# Fitting a nanobody around a methionine in a DUF7668 protein

A methionine sits in a loop of this target, a flexible, oily side chain that a binder can surround with aromatic rings. Beside it, strands offer more hydrophobic surface, interrupted by acidic residues and arginines. The target is a DUF7668 domain-containing protein from an unclassified Pseudoxanthomonas, and the binder is a nanobody. Every structure and outcome described here is a computed prediction, and nothing has been measured.

Target sequence: MTQPDDIVPVQRNEDREQVVPSAWRPTIAAIVAAFRDGDFALERGIADVSLRASIDGAWLSDNVAAYGGTLDTLPPETWWTSVYVWMGEWWEVLVDLFTVEEGRSDLVLFLRVRERASKYEFEVTSLHVP

Starting nanobody: QVQLVESGGGVVQPGRSLRLSCAASGSTDSILFMGWYRQAPGKQRELVASIRVSVGSPNYADSVKGRFTISRDNSKNTMYLQMNSLKPEDTAVYYCYAYVYDPNGSRRGRLYKYWGQGTQVTVSS

The two are predicted to dock like this:
Amino acid sequence: MTQPDDIVPVQRNEDREQVVPSAWRPTIAAIVAAFRDGDFALERGIADVSLRASIDGAWLSDNVAAYGGTLDTLPPETWWTSVYVWMGEWWEVLVDLFTVEEGRSDLVLFLRVRERASKYEFEVTSLHVP
Amino acid sequence: QVQLVESGGGVVQPGRSLRLSCAASGSTDSILFMGWYRQAPGKQRELVASIRVSVGSPNYADSVKGRFTISRDNSKNTMYLQMNSLKPEDTAVYYCYAYVYDPNGSRRGRLYKYWGQGTQVTVSS
């Protein structure tokens, strides 16, 4: 019988996209919850999360506004389609975002994840329709 | 559905420079990432550099940081790797790669990785 709570491990697979690891999901959900609450600059802070130096909260907010919807918190369904890949020294993560109006939207959250001293650091790099 | 063709490899002396090119053709509008890996004989393939196409953000392996520069000419769908201050340990076959995003991809996913055939770089005294 299929177990209800499968754990998805972190892997370094350069050849194929894989489902986002279970260990990263709470942090990613916290990022999106902050954006839904209007904190695109992540001013309230999330442990081990930063914005890339070349982007700011206004740019991220403008991308959502230009898309034309109301960003929702991440539902469990995002993990069925969101993916990550190993790039040799970091992971690129593509998270499918949801709007209240559409459910699954065309917006994707882009993250880079690096492993340092047995923990993970998350960098928000973009939010746009790819 | 994307083809990648590398060029610019060759034999050079240590301390010299080479510039590699990777020309992309086919369904290039959906390329998200491009970059370079290298593989020396008897060694595992390793990342050299990567660039996010939409924002032009480069990243480099530590071993090449400060010596190599990745860039892209959007009008030609061509990516470049400028390799300065070459060392014998840079000797390898260099492979261009691209990740292509297709939101309506086949039943096996939305990210597709494409490789070039490789170009040899030899740095010898």

Numbering runs sequentially along each chain, without an antibody scheme. The methionine is target Met87, met at the start by binder Phe33, Leu47, Tyr97 and Tyr99. Of the nanobody's three binding loops, CDR1 lies near target Glu92, CDR2 faces target Trp90 and Arg112, and CDR3 reaches target Glu14, Glu17 and Asp96. Each design is built on and compared with the best so far, the current lead.

## Around target Met87, Trp90 and Glu14

In this binder, F33Y/Y99F reduces predicted binding. Both original rings rest against target Met87, and the binder's Tyr99 also hydrogen-bonds to the backbone of target Glu14. The substitutions add a hydroxyl to one ring and remove one from the other. No reliable pose emerges, so their effects cannot be separated, and the starting sequence remains the lead.

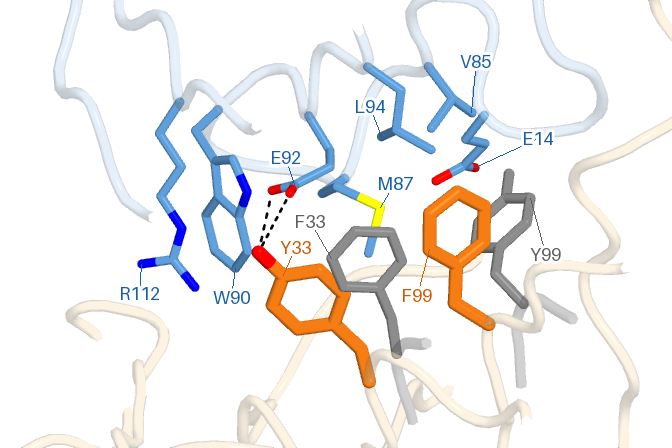
F33Y/Y99F near target Glu14, Met87 and Glu92, with old side chains in gray, new ones in orange and target residues in blue. These views use one predicted model apiece and draw its polar contacts as dashes; the discussion ignores those that don't recur across predictions.

N59K/Y99F probably impairs binding severely, the model predicts. Binder Asn59 lies against target Trp90 and hydrogen-bonds to target Arg112 and Arg114. Lysine would bring a positive charge to those arginines, a plausible source of repulsion. However, the complex cannot be placed with confidence, and Y99F may contribute.

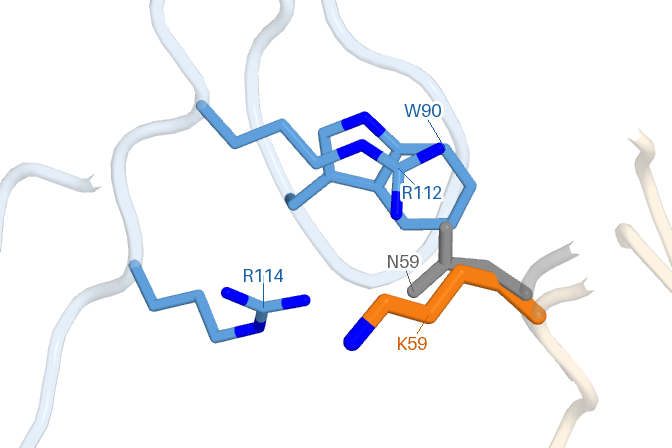
N59K beside target Trp90, Arg112 and Arg114.

According to the structural model, K113I decreases binding to the target. Binder Lys113 donates a hydrogen bond to the backbone of target Glu14, which an isoleucine side chain cannot do. That loss is a reasonable explanation, although the variant's geometry is uncertain.

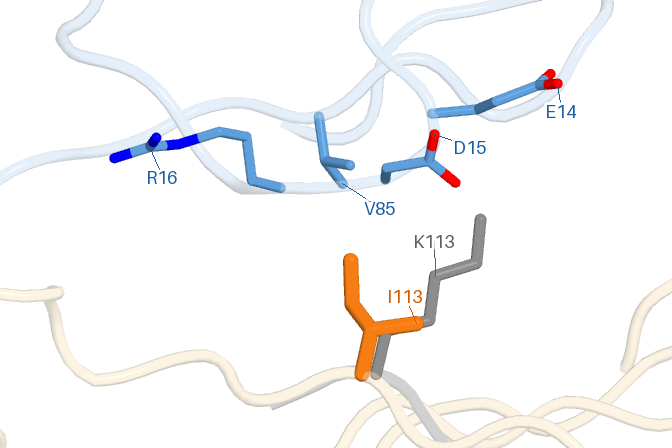
K113I near target Glu14, Asp15 and Arg16.

## Target Trp59 and the Glu17 loop

For S54F/R107P, the predicted call is much better. Binder Ser54 only grazes target His128, whereas phenylalanine settles against both that histidine and target Trp59. In CDR3, Arg107 has no consistent partner, while proline meets target Val19. The binder's Gly109 also gains a backbone hydrogen bond to target Glu17. Both substitutions add nonpolar contact, so either could be responsible. Both carry forward in the new lead.

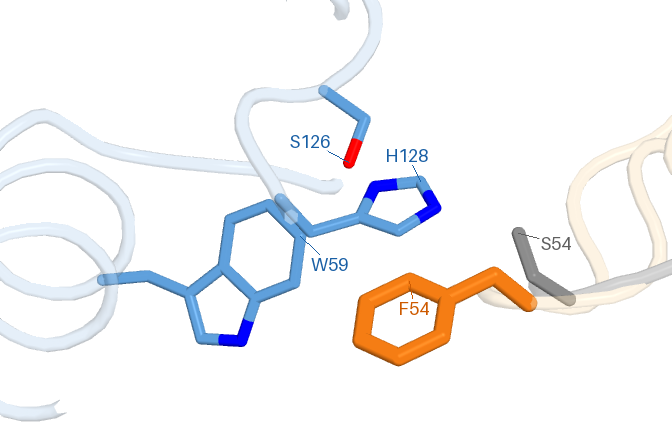
S54F beside target Trp59, Ser126 and His128.

The modelled interface after G109D is plausibly less stable. Aspartate keeps the backbone hydrogen bond to target Glu17, but it brings a negative charge near that glutamate and restricts a backbone that glycine leaves free. Either might cost something here. Next door, binder Arg110 loses contact with target Val83.

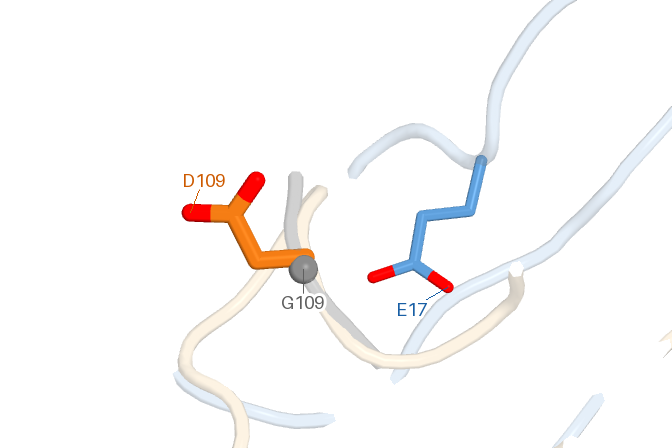
G109D next to target Glu17.

With P107R/R108G applied, binding is predicted to be maintained. Binder position 107 gives up target Val19, while glycine at 108 ends a close encounter between the binder's arginine and target Arg16. Lost packing and relieved repulsion may cancel, or neither may matter much. Proline appears dispensable in this combination, but the current lead stays as it is.

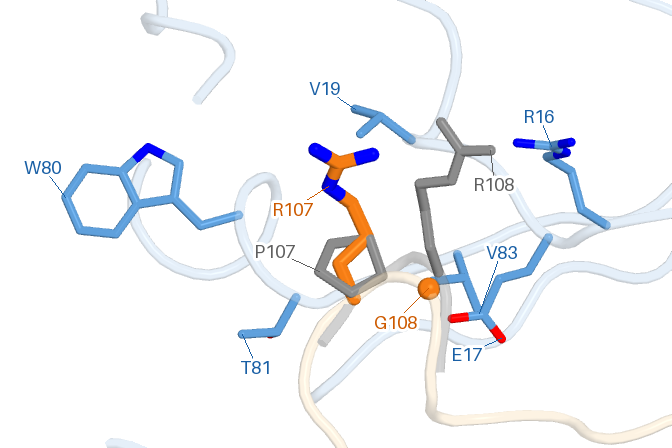
P107R/R108G near target Arg16, Glu17 and Val19.

## CDR3 and the target's strands

In this binder, P107N/R108D/R110Y/K113N sharply reduces predicted binding. The lead's Arg110 forms a salt bridge with target Asp96, hydrogen-bonds to the backbone of target Thr81 and leans on target Val83. Tyrosine cannot supply that charge pairing. The design also replaces binder Lys113, already seen to be sensitive, and yields no dependable structure, so the cause could be shared.

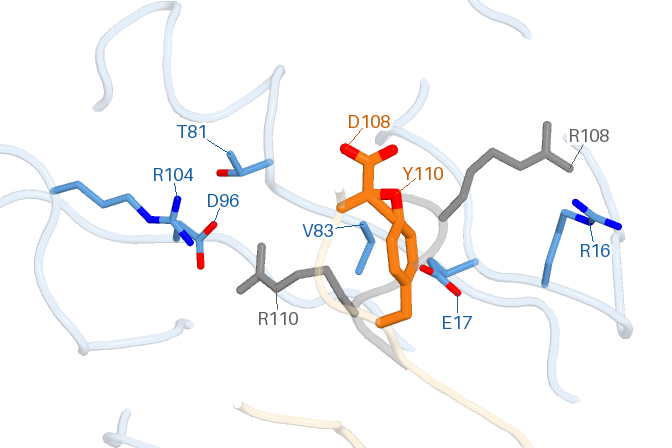
R110Y and R108D laid onto the earlier design's pose, near target Arg16, Thr81 and Asp96.

Y99F on its own probably impairs binding badly, going by the prediction. Tyrosine and phenylalanine both sit against target Val85 and Met87, so the direct contacts do not explain the drop. Binder Tyr99 hydrogen-bonds to the Glu14 backbone of the target in the starting model, suggesting a role for its hydroxyl, but that bond is not evident in the current lead.

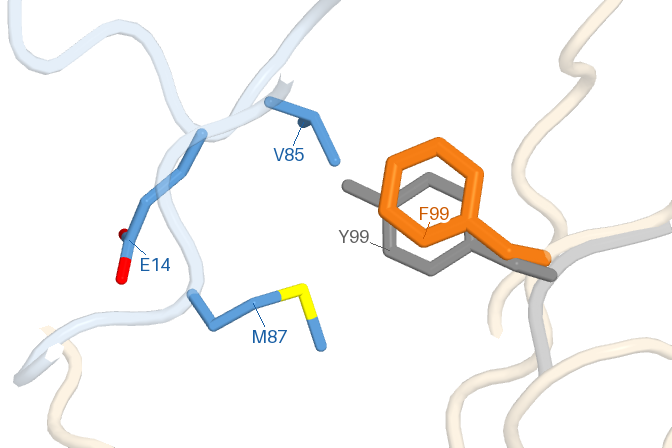
Y99F beside target Glu14, Val85 and Met87.

According to the structural model, F33W/Y97T/S106F/R110S greatly decreases binding. Threonine removes a binder ring from target Met87, and serine cannot replace the salt bridge to target Asp96. Meanwhile, larger rings arrive at positions facing target Leu94 and Glu17. With no trustworthy pose, the result says little about any one substitution.

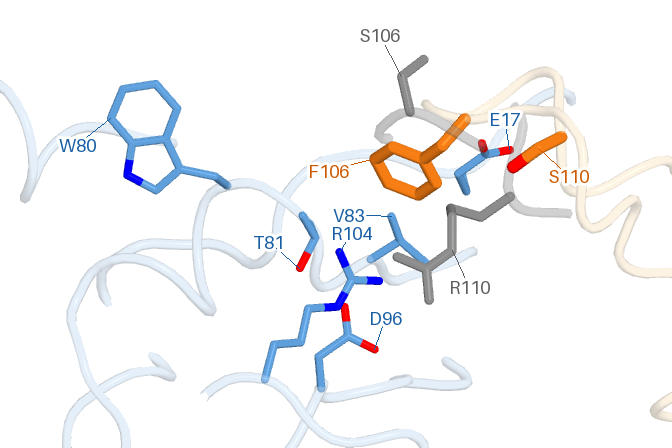
R110S and S106F laid onto the earlier design's pose, near target Glu17, Trp80 and Asp96.

## Hydrophobic surfaces at target Trp59 and Leu94

For F54L/P107Y, the computed call is worse. Leucine still reaches target His128 but loses target Trp59, suggesting that a broad, flat ring spans the pair better. Tyrosine at binder position 107 touches target Thr81 instead of Val19, and this exchange may also play a part.

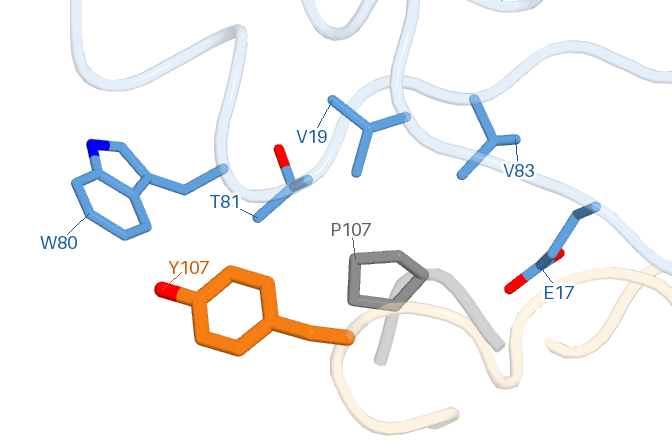
P107Y among target Val19, Trp80 and Thr81.

The predicted interface after L32W/Y97Q/R108K/L111V is plausibly less stable. Binder Trp32 spreads across target Val85, Met87, Glu92, Leu94 and Phe110, where leucine touches only Pro130. Yet binder Phe33 leaves target Glu92 and Leu94, and binder Gln97 does not replace tyrosine on Met87. The new lysine and valine stay near target Glu17. A big side chain's new contacts can evidently be outweighed by changes elsewhere.

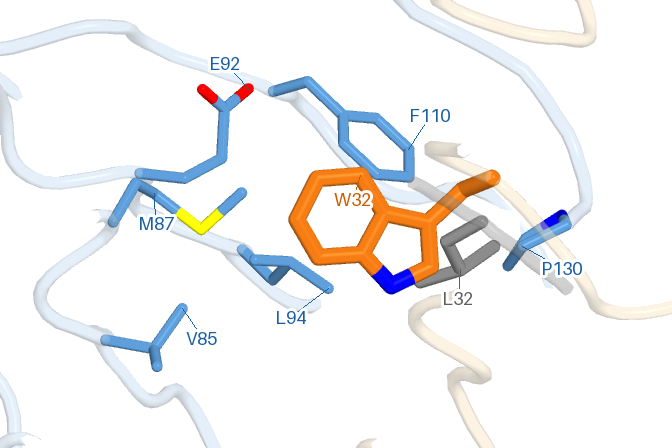
L32W with target Val85, Met87, Leu94, Phe110 and Pro130.

## Target Glu17 and Asp96

With V55S/Y99V/G109Y/R110I applied, binding is expected to be greatly reduced. Smaller side chains replace the binder's valine on target Trp59 and its tyrosine on target Met87. A bulky ring replaces the glycine beside target Glu17, and target Asp96 loses its charged partner. Any of these could hurt, and the model settles on no clear arrangement.

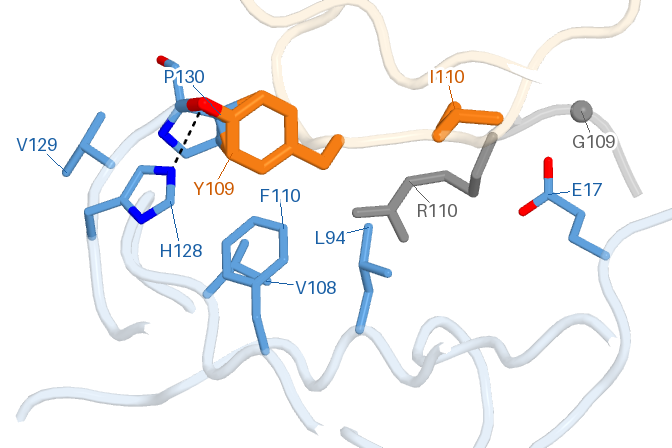
R110I and G109Y with target Glu17, Leu94, Phe110 and His128.

In this binder, L111G strongly reduces predicted binding. Leucine rests against target Glu17, while glycine offers only a backbone hydrogen bond to it. The nanobody shifts, with its Phe33 leaving target Leu94 and its Leu47 leaving target Gly88 and Glu89. These wider losses suggest that the leucine helps hold the whole binder in register.

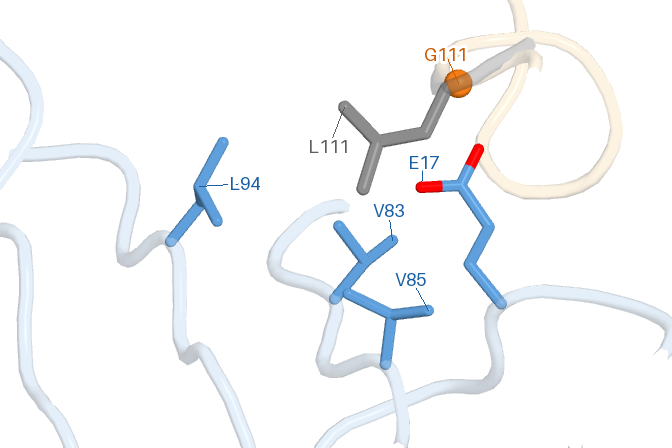
L111G near target Glu17, Val83, Val85 and Leu94.

F54Q/R110Q probably impairs binding heavily, as modelled. Glutamine can form hydrogen bonds, but it has neither an aromatic face for target Trp59 and His128 nor a positive charge for target Asp96. Separate parts of the interface may therefore weaken together, though the pose is too uncertain to confirm it.

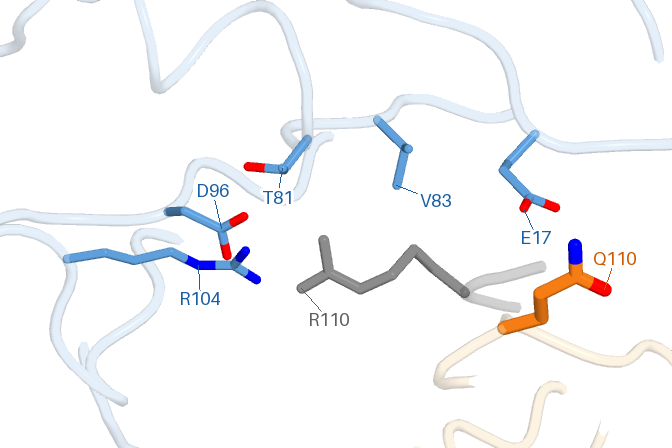
R110Q laid onto the earlier design's pose, near target Thr81, Asp96 and Arg104.

## The strand surface and its charged borders

According to the structural model, F33W/S57D/R108G/G109D increases binding to the target. Binder Trp33 keeps target Glu92 and Leu94, and trades Phe110 for Val85 and Met87. Where binder Ser57 hydrogen-bonds to target Arg52, aspartate forms salt bridges with both that residue and target Arg112. Binder Gly108 removes the positive charge beside target Arg16 and bonds through its backbone to target Glu17, as binder Asp109 does.

All four substitutions enter the current lead, and none can claim the gain alone. G109D is unfavorable by itself, so its companions either outweigh its cost or change its setting.

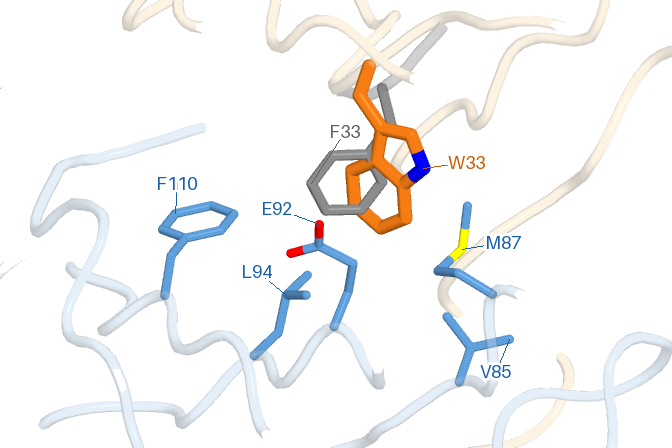
F33W among target Val85, Met87, Glu92, Leu94 and Phe110.

For R110I/L111F, the predicted call is much worse. The binder moves, and both positions leave target Glu17. Isoleucine lands on target Met87 and Glu92, and phenylalanine on target Glu92, Leu94 and Phe110. The salt bridge to target Asp96 disappears, while binder Trp33 and Leu47 lose Met87. The new hydrophobic contacts seem a poor exchange for the original alignment.

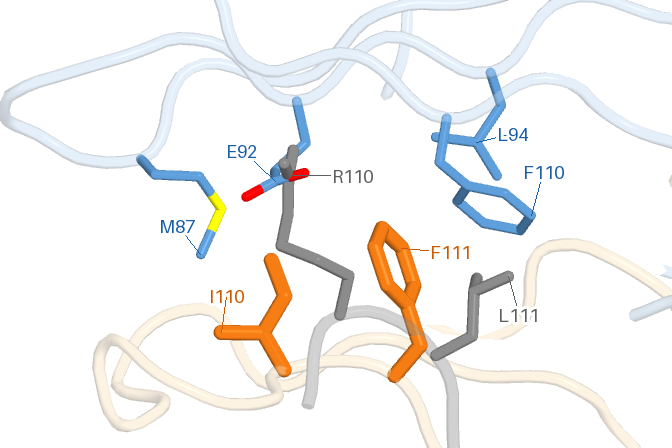
R110I/L111F with the old binder laid onto the new pose, near target Met87, Glu92, Leu94 and Phe110.

The modelled interface after R52Q is plausibly more stable. The binder's Arg52 hydrogen-bonds to target Thr125 but lies close to the similarly charged target Arg112. Glutamine only brushes target Phe110, Ser126 and His128, so relief of repulsion is a likelier explanation than any contact of its own. Binder Trp33 shifts from target Val85 and Met87 to Phe110, and binder Ser50 meets target Trp90. R52Q joins the current lead.

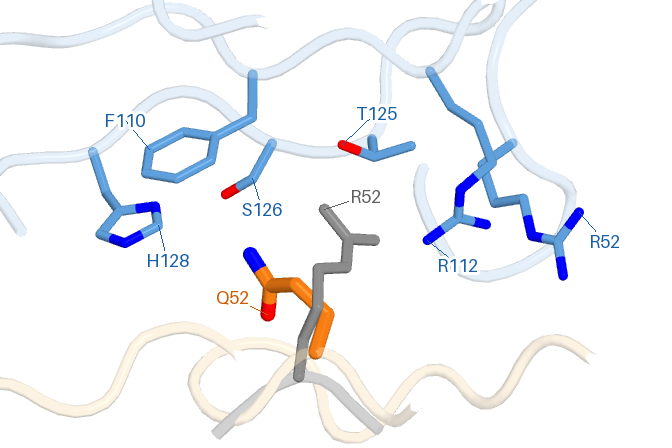
Binder R52Q near target Phe110, Arg112, Thr125 and His128.

With P107R/G108R applied, predicted binding is about maintained. Binder Arg107 lies against target Trp80 in place of proline's contacts with Val19, Thr81 and Val83. Binder Arg108 merely skims target Glu17, losing glycine's backbone hydrogen bond. This stretch of CDR3 again appears tolerant, and the lead is unchanged.

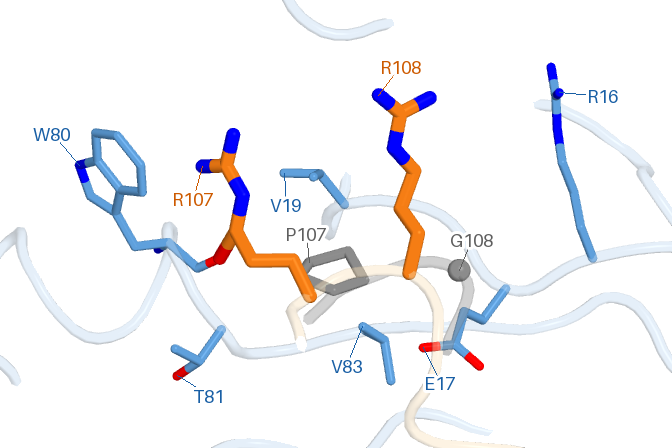
P107R/G108R near target Glu17, Val19, Trp80 and Thr81.

## What the target wants from a binder

The best design overall carries F33W/R52Q/S54F/S57D/R107P/R108G/G109D. Its interface is modelled with confidence, and it is predicted to bind far better than the starting nanobody.

Final sequence: QVQLVESGGGVVQPGRSLRLSCAASGSTDSILWMGWYRQAPGKQRELVASIQVFVGDPNYADSVKGRFTISRDNSKNTMYLQMNSLKPEDTAVYYCYAYVYDPNGSPGDRLYKYWGQGTQVTVSS

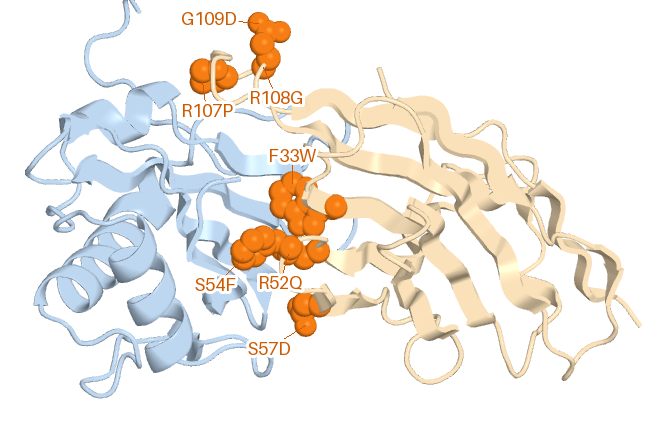
The whole final complex, with the target in pale blue, the binder in pale orange and side chains that differ from the start as orange spheres.

The predictions favor hydrophobic cover over target Met87 and Leu94, supplied by binder Trp33, Leu47, Tyr97, Tyr99 and Tyr101. Single substitutions make the strongest case for keeping binder Tyr99, hydroxyl included, and Leu111. They also support Lys113 as a hydrogen-bond donor to the target's backbone.

In CDR2, they favor an aromatic ring at 54 against target Trp59 and His128, along with a neutral residue at 52 and an acid at 57 facing the target's arginines. Of those, only the change at 52 is isolated. In CDR3, they favor Arg110 opposite target Asp96: every design replacing it fares far worse, although each carries other substitutions too. Binder positions 107 and 108 allow more freedom.

The changes to avoid, on this evidence, are adding positive charge near target Arg112, stripping aromatic rings from target Met87, and disturbing the binder's Arg110 and Leu111, which appear to hold CDR3 against target Asp96 and Glu17.